Side-chain recognition between a minibinder and a phage tail protein

The target, a phage tail protein or one domain of it, has the sequence MELVLDPPRGVAPLRLGMTLDEAVAAVSGWGEPRVLVRGRNSATVSSSPDGVGVQALLEGGPTVTAVELWWPGEGRESSTRVLLDGDDVFATPAVDLFRRAAERGWTVDTSRPEYPVIPGVSLGFTRQTSQEIPRDAEGLPRYVTSVLVGGKDYYDFRYENRG

The starting design is a 75-residue, three-helix minibinder: MSLKSWFNANASRLNKILYFIDLTEEKYEEKLEELEDAFEFFMKEAKNEKEKEEIKKVYAMYLKEFEKVKKEKLN

A model of the two together, with the target as the first chain:
Amino acid sequence: MELVLDPPRGVAPLRLGMTLDEAVAAVSGWGEPRVLVRGRNSATVSSSPDGVGVQALLEGGPTVTAVELWWPGEGRESSTRVLLDGDDVFATPAVDLFRRAAERGWTVDTSRPEYPVIPGVSLGFTRQTSQEIPRDAEGLPRYVTSVLVGGKDYYDFRYENRG
Amino acid sequence: MSLKSWFNANASRLNKILYFIDLTEEKYEEKLEELEDAFEFFMKEAKNEKEKEEIKKVYAMYLKEFEKVKKEKLN
């Protein structure tokens, strides 16, 4: 199975701007969705096609603002590939992934190295986990442990108020 | 995805948010409450003591991570 990262739109069949009910319906073919509601305006819809974790995030409003994908960890295998421009993000060393992103003309912000971001696209990454996985000399996971697709302005708040 | 992996996903995202936002004590407490709610949710979902212990270990790690970001950004 292949899941294609399509910033700023989403990861098919999930699209940014879906309602909670639409997101639940979109992932129902992958197994039982888990819905976690937080207060009035936040929720997470989760599904795990062939072990890869997929989450639609509703963040302070009635519609999906981001889609985040998680490698299952614990040495588990998955035949699901998560593609960024043809590269499987969970099988490409993070430094190579970021180098290729920079070669495409994207800004890669690694100022918080555990949580690299590509603003204006947008893509976010996690290089931190409680799980045992291959790590580099600095203790960072060799491969990203998650990838997030957000809208073009998803990370703007990080740069606008610091002026 | 195992239960501990799902909890790790939720906890990691909350910890990332703490680093990314303009952190106030009110926002910190809100995220800590979300972490505690997620912990309780996954503890209820756990089928056996092994799964519960795994979730508790993840929780302990992220409580330490939350304290680190609190000290860095609020004090």

The site spans a sheet bearing the target's Gln55, Glu68 and Trp70, an aromatic patch around Tyr115, Tyr155 and Phe157, and a polar loop from Gln128 to Gln131. The binder lays its first helix across this surface, while its second approaches target Arg34 and Leu36 and its third approaches the loop. All structures and effects described here are computed, and none has been confirmed by experiment.

Each trial mutates the reference, meaning the best binder so far. The first combines M1G, A9R and D22P, and it underperforms by a wide margin in silico. Gly1 lacks the side chain that rested on target Gly53, Trp70 and Pro72, while Arg9 puts a long cation where a methyl group met Trp70. Pro22 alters a loop at the edge of the site. No reliable binding arrangement emerges, so the cause stays open.

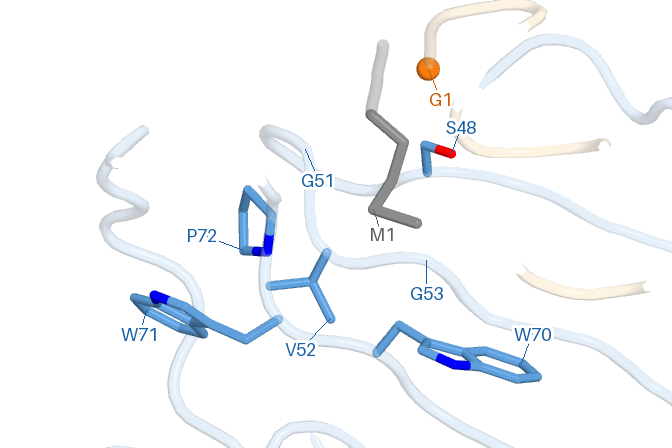
M1G near target Gly53, Trp70 and Pro72, with the old side chain gray, the new one orange and target residues blue. In every panel, a dashed line is a polar contact in that particular model; the text goes by what most predictions agree on, which may be fewer bonds.

With A9R and F41H, the modelled interaction becomes much weaker, again without a dependable placement. His41 replaces a second-helix phenyl ring that lay against target Arg34 and Leu36. The recurrence of Arg9 suggests that it suits the Trp70 surface poorly, although it is never tested alone.

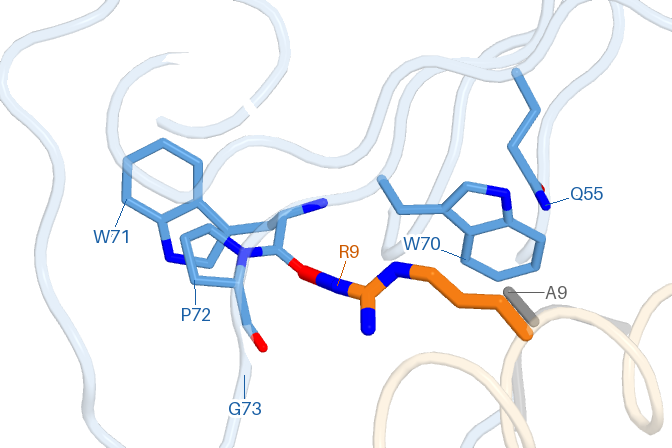
A9R beside target Gln55 and Trp70.

S5D with K16R outperforms the reference in silico. In the first helix, Arg16 keeps the lysine's salt bridge to target Glu68 and its contact with Tyr115, and its flat guanidinium may suit this acidic, aromatic spot. Asp5 trades the serine's hydrogen bonds to target Pro72, Glu74 and Gln131 for one to the Gly73 backbone. The contacts do not clearly explain the gain. Both mutations are carried forward.

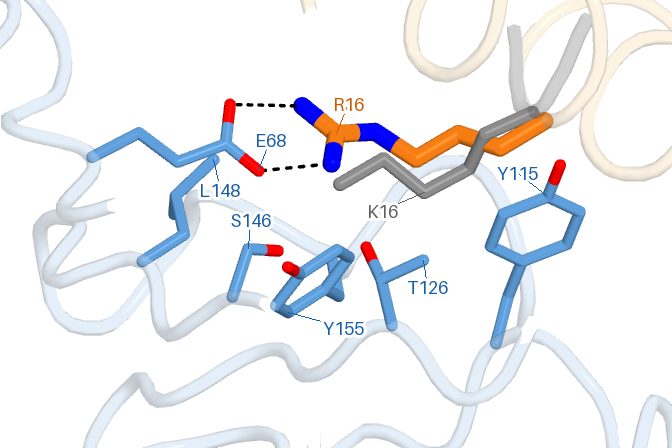
K16R with target Glu68 and Tyr115.

M1S and N15Y leave the modelled interaction about unchanged. The binder sits differently, however: Ser1 meets target Glu59 and Tyr154, and Tyr15 only grazes Leu36, whereas Asn15 hydrogen-bonded to Tyr115 and Gln128. The tie therefore says little about the original site, and the reference stands.

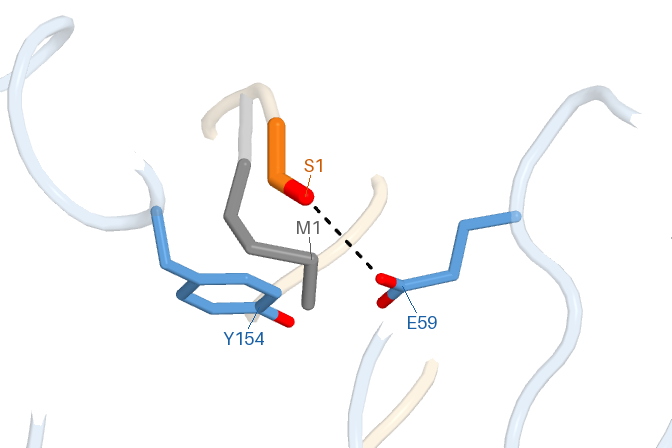
M1S near target Glu59 and Tyr154, with the old binder laid onto the new pose.

The combination K4F, A9P, R16A and D37E underperforms severely in silico and yields no trustworthy complex. Ala16 cannot form the salt bridge to target Glu68, and Pro9 removes a backbone hydrogen-bond donor from the first helix. Both are plausible causes, since binder positions 4 and 37 had little or no contact.

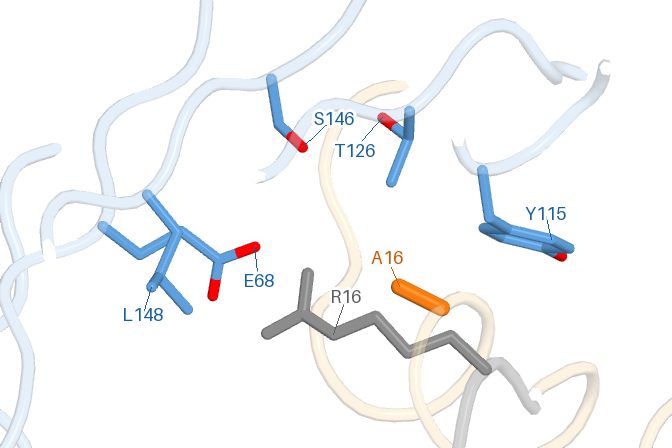
R16A with target Glu68 and Tyr115.

N10D, F41Y and M61Y make the modelled interaction stronger. Tyr41 keeps the contact with target Leu36 and adds a hydrogen bond to Arg34. In the third helix, Tyr61 lies against target Thr129 and Ser130 as methionine did, and also bonds to the Thr129 backbone. Asp10 makes only glancing contact. Tyrosine's pairing of ring and hydroxyl probably suits these partly polar edges. All three enter the reference.

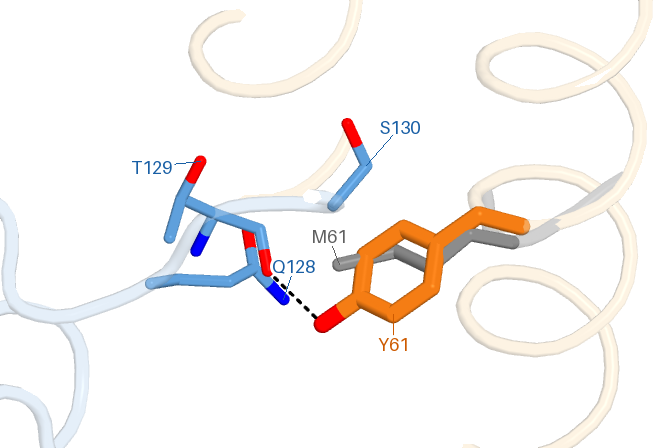
M61Y beside target Gln128, Thr129 and Ser130.

For D10E, F20N, Y41W and Y62Q, the modelled interaction is far weaker. Phe20, at the end of the first helix, nestled among target Tyr115, Val117, Tyr155, Phe157 and Arg158; the small, polar Asn20 reaches only the last two. Trp41 loses the hydrogen bond to target Arg34 and the contact with Leu36. New links from Glu10 to target Arg38 and from Gln62 to Gln128 apparently cannot repay the lost nonpolar contact.

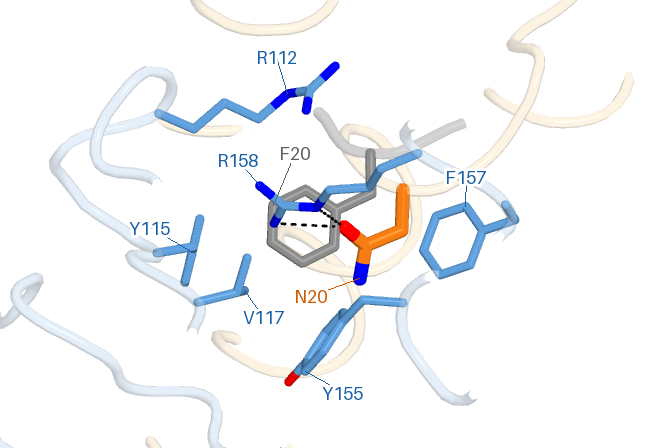
F20N at target Tyr115, Val117, Tyr155, Phe157 and Arg158.

A variant carrying S2K, L3M, A9S and E34I falls far behind in silico, and its placement is uncertain. Of the residues replaced, only Ala9 made substantial contact, with target Trp70. Serine is more polar and less favorable to a helix, but the contacts cannot account for so large a loss.

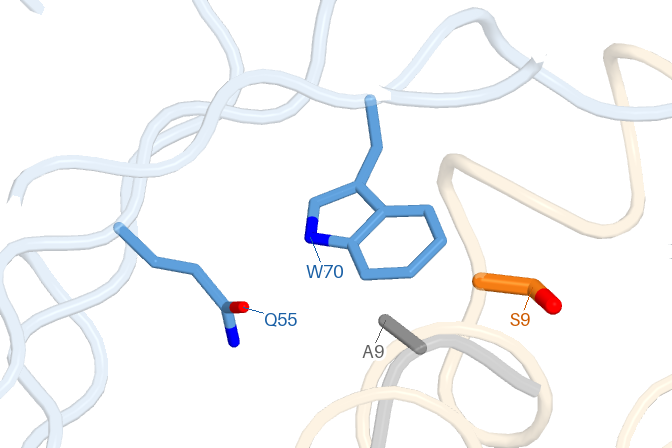
A9S near target Gln55 and Trp70, with the variant laid onto the earlier design's pose.

M1H, I21L, Y41L and Y61I together underperform in silico. His1 preserves much of the methionine's fit and bonds to the backbone of target Gly51 and Gly53, while Leu21 has no lasting contact. Leu41 and Ile61 still touch the target but forfeit the hydrogen bonds to its Arg34 and Thr129, consistent with a role for the tyrosine hydroxyls.

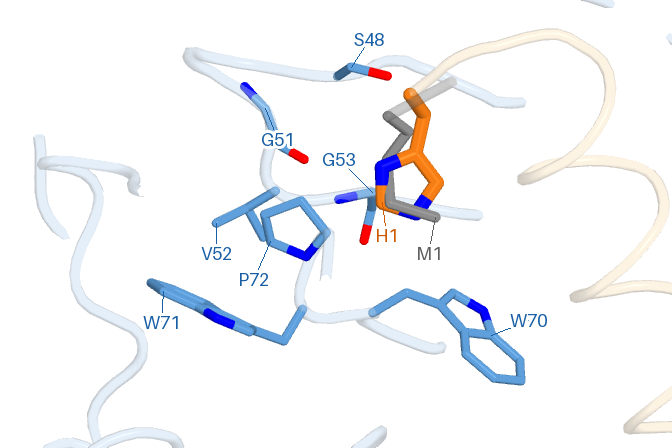
M1H among target Ser48, Gly51, Gly53 and Trp70.

The modelled interaction weakens with M1E, W6S and S12L. Glu1 holds target Ser48 but leaves Gly53, Trp70 and Pro72. Ser6 bonds to target Arg34, abandoning the stretch from Ser46 to Gln55 that the broad indole covered. Leu12 extends from target Trp70 to Tyr115, Thr126 and Gln128, which seemingly does not offset the surface uncovered.

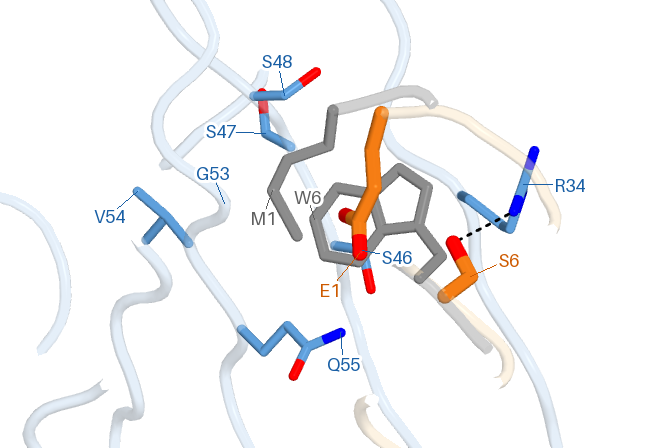
M1E and W6S near target Arg34, Ser48, Gly53 and Gln55.

N8K, A9P and I21Q also underperform the reference in silico. Lys8 gives up the asparagine's hydrogen bonds to target Ser130 for a salt bridge to Glu74, close to the like charge of Arg76. Pro9 touches target Gln55 and Trp70, and Gln21 meets Phe157. Binder Met1 loses its backbone hydrogen bonds, perhaps because proline disturbs the nearby helix.

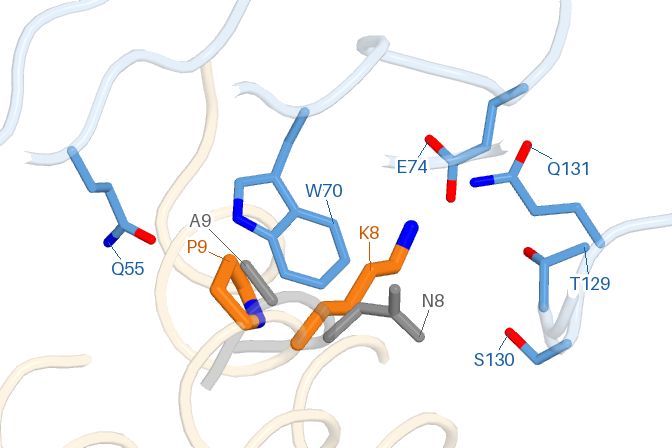
N8K and A9P near target Trp70, Glu74 and Ser130.

N8D, S12T, D22N and Y62W strengthen the modelled interaction. Asp8 bonds to target Thr129 as well as Ser130, a carboxylate being a good acceptor for this hydroxyl-rich loop. Thr12 adds a methyl group and reaches target Thr126 alongside Trp70. Trp62 settles against target Gln128 and Thr129, which tyrosine only brushed, while Asn22 stays peripheral. Binder Tyr61 also gains a bond to Gln128. A closer grip on the loop is the likely explanation, and all four are kept.

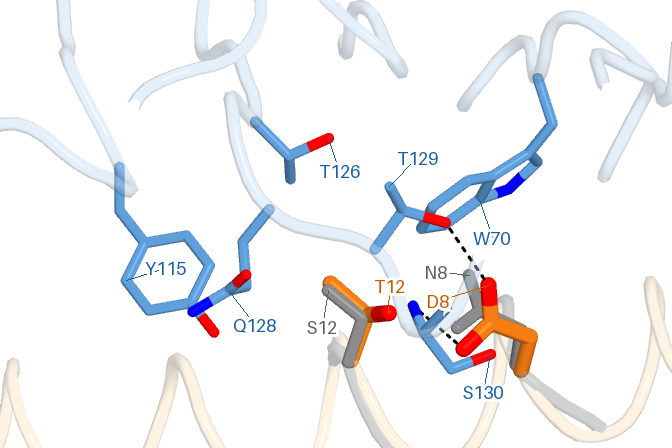
S12T and N8D with target Trp70, Thr126, Thr129 and Ser130.

With M1H, R16S, Y41M and W62I, the design underperforms heavily in silico. Ser16 loses the salt bridge to target Glu68, Met41 the hydrogen bond to Arg34, and Ile62 its hold on the loop, where binder Asp8 also loses bonds. His1 finds new backbone partners but leaves target Trp70 and Pro72. The losses probably add up.

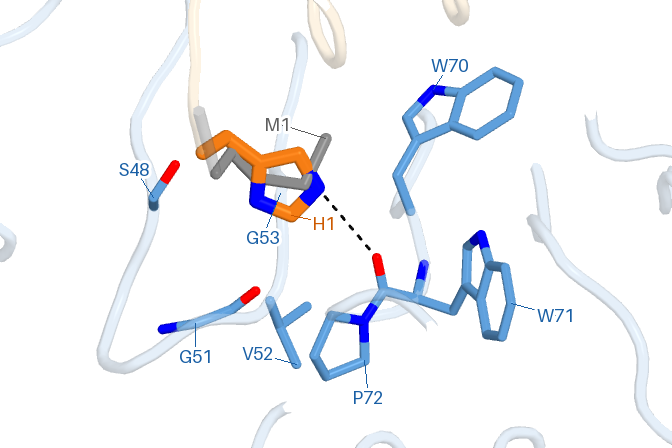
M1H near target Gly51, Val52, Gly53 and Trp71.

D5Y, F42G and E65N give a weaker modelled interaction. Asp5 now pairs with target Arg76 in the reference, and Tyr5 exchanges that salt bridge for faint contact around Pro72. Binder Trp6 shifts away from target Ser46, Ser47 and Gly53, while Asn65 retains the bond to Gln128. Position 42 has no steady contact, but glycine could loosen the second helix.

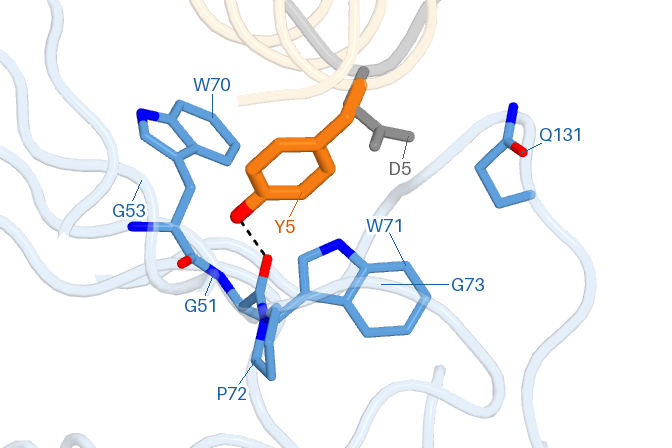
D5Y near target Trp71, Pro72 and Gly73.

D5N, D8Q and E65D perform on a par with the reference in silico. Asn5 replaces the salt bridge with hydrogen bonds to target Gln131 and the Pro72 backbone. Gln8 still bonds to target Thr129 and Ser130, and Asp65 to Gln128. Hydrogen bonding appears to matter more than charge at binder positions 5 and 8. The reference is retained.

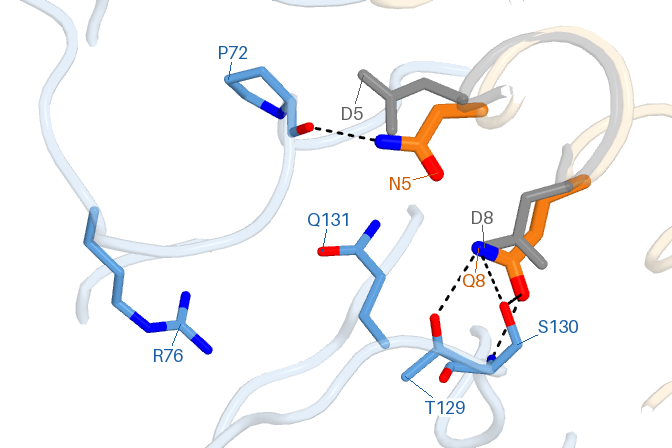
D8Q and D5N with target Pro72, Arg76, Thr129, Ser130 and Gln131.

Under A9F, F20D and F42Y, the modelled interaction gets weaker. Asp20 forms a salt bridge with target Arg158 but, like asparagine, vacates Tyr115, Val117 and Tyr155. Phe9 still meets target Trp70 and may displace binder Met1, which loses that contact. Tyr42 only skims target Leu36.

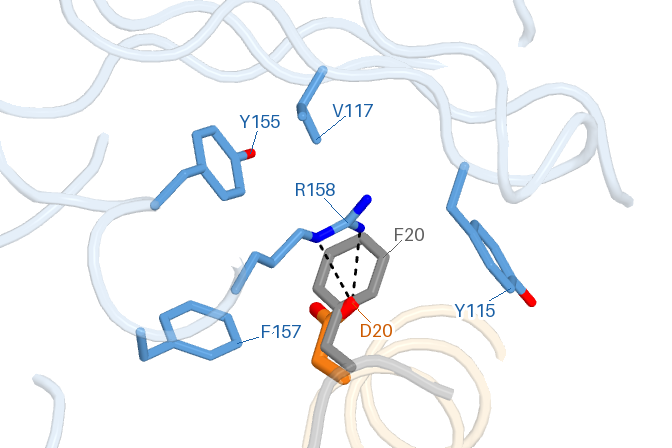
F20D at target Tyr115, Val117, Tyr155, Phe157 and Arg158.

D10N with F20M makes no appreciable difference in silico. Met20 keeps target Tyr155, Phe157 and Arg158, suggesting that a long nonpolar side chain can stand in for the ring. Asn10 swaps the aspartate's salt bridge to target Arg38 for a hydrogen bond to Gln55, and binder Glu34 and Asp37 take up the arginine. Neither mutation is adopted.

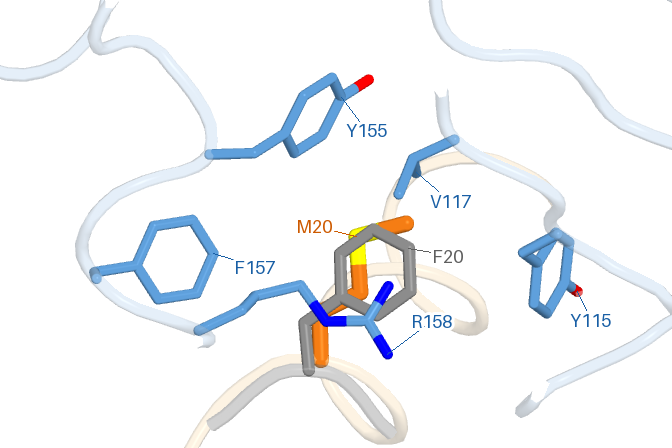
F20M at target Tyr115, Val117, Tyr155, Phe157 and Arg158.

The best design overall carries S5D, N8D, N10D, S12T, K16R, D22N, F41Y, M61Y and Y62W. It far outperforms the start in silico, and its interface is predicted with confidence. Its sequence is MSLKDWFDADATRLNRILYFINLTEEKYEEKLEELEDAFEYFMKEAKNEKEKEEIKKVYAYWLKEFEKVKKEKLN

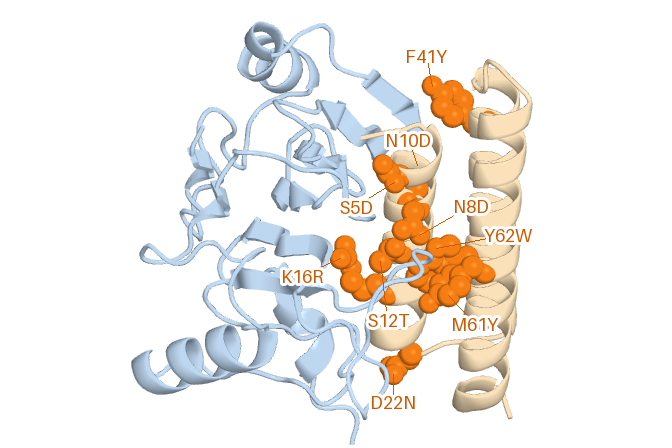
The final complex, with the target pale blue, the binder pale orange and side chains that differ from the start as orange spheres.

Because the mutations came in groups, the preferences at single positions are inferences. The predictions favor a first helix with nonpolar anchors: Met1 and Trp6 around target Gly53, Ala9 and Thr12 on Trp70, and phenylalanine or methionine at binder position 20 in the aromatic patch. Between them, binder Arg13 and Arg16 pair with target Glu68, and Asp or Gln at position 8 bonds to Thr129 and Ser130. Asp or Asn serves at binder positions 5 and 10. On the flanks, the predictions favor Tyr41 against target Arg34 and Leu36, and Tyr61 and Trp62 against the polar loop. They disfavor designs with arginine or proline at binder position 9, short side chains at 6 or 16, polar ones at 20, or replacements for the tyrosines at 41 and 61 that lose their hydrogen bonds.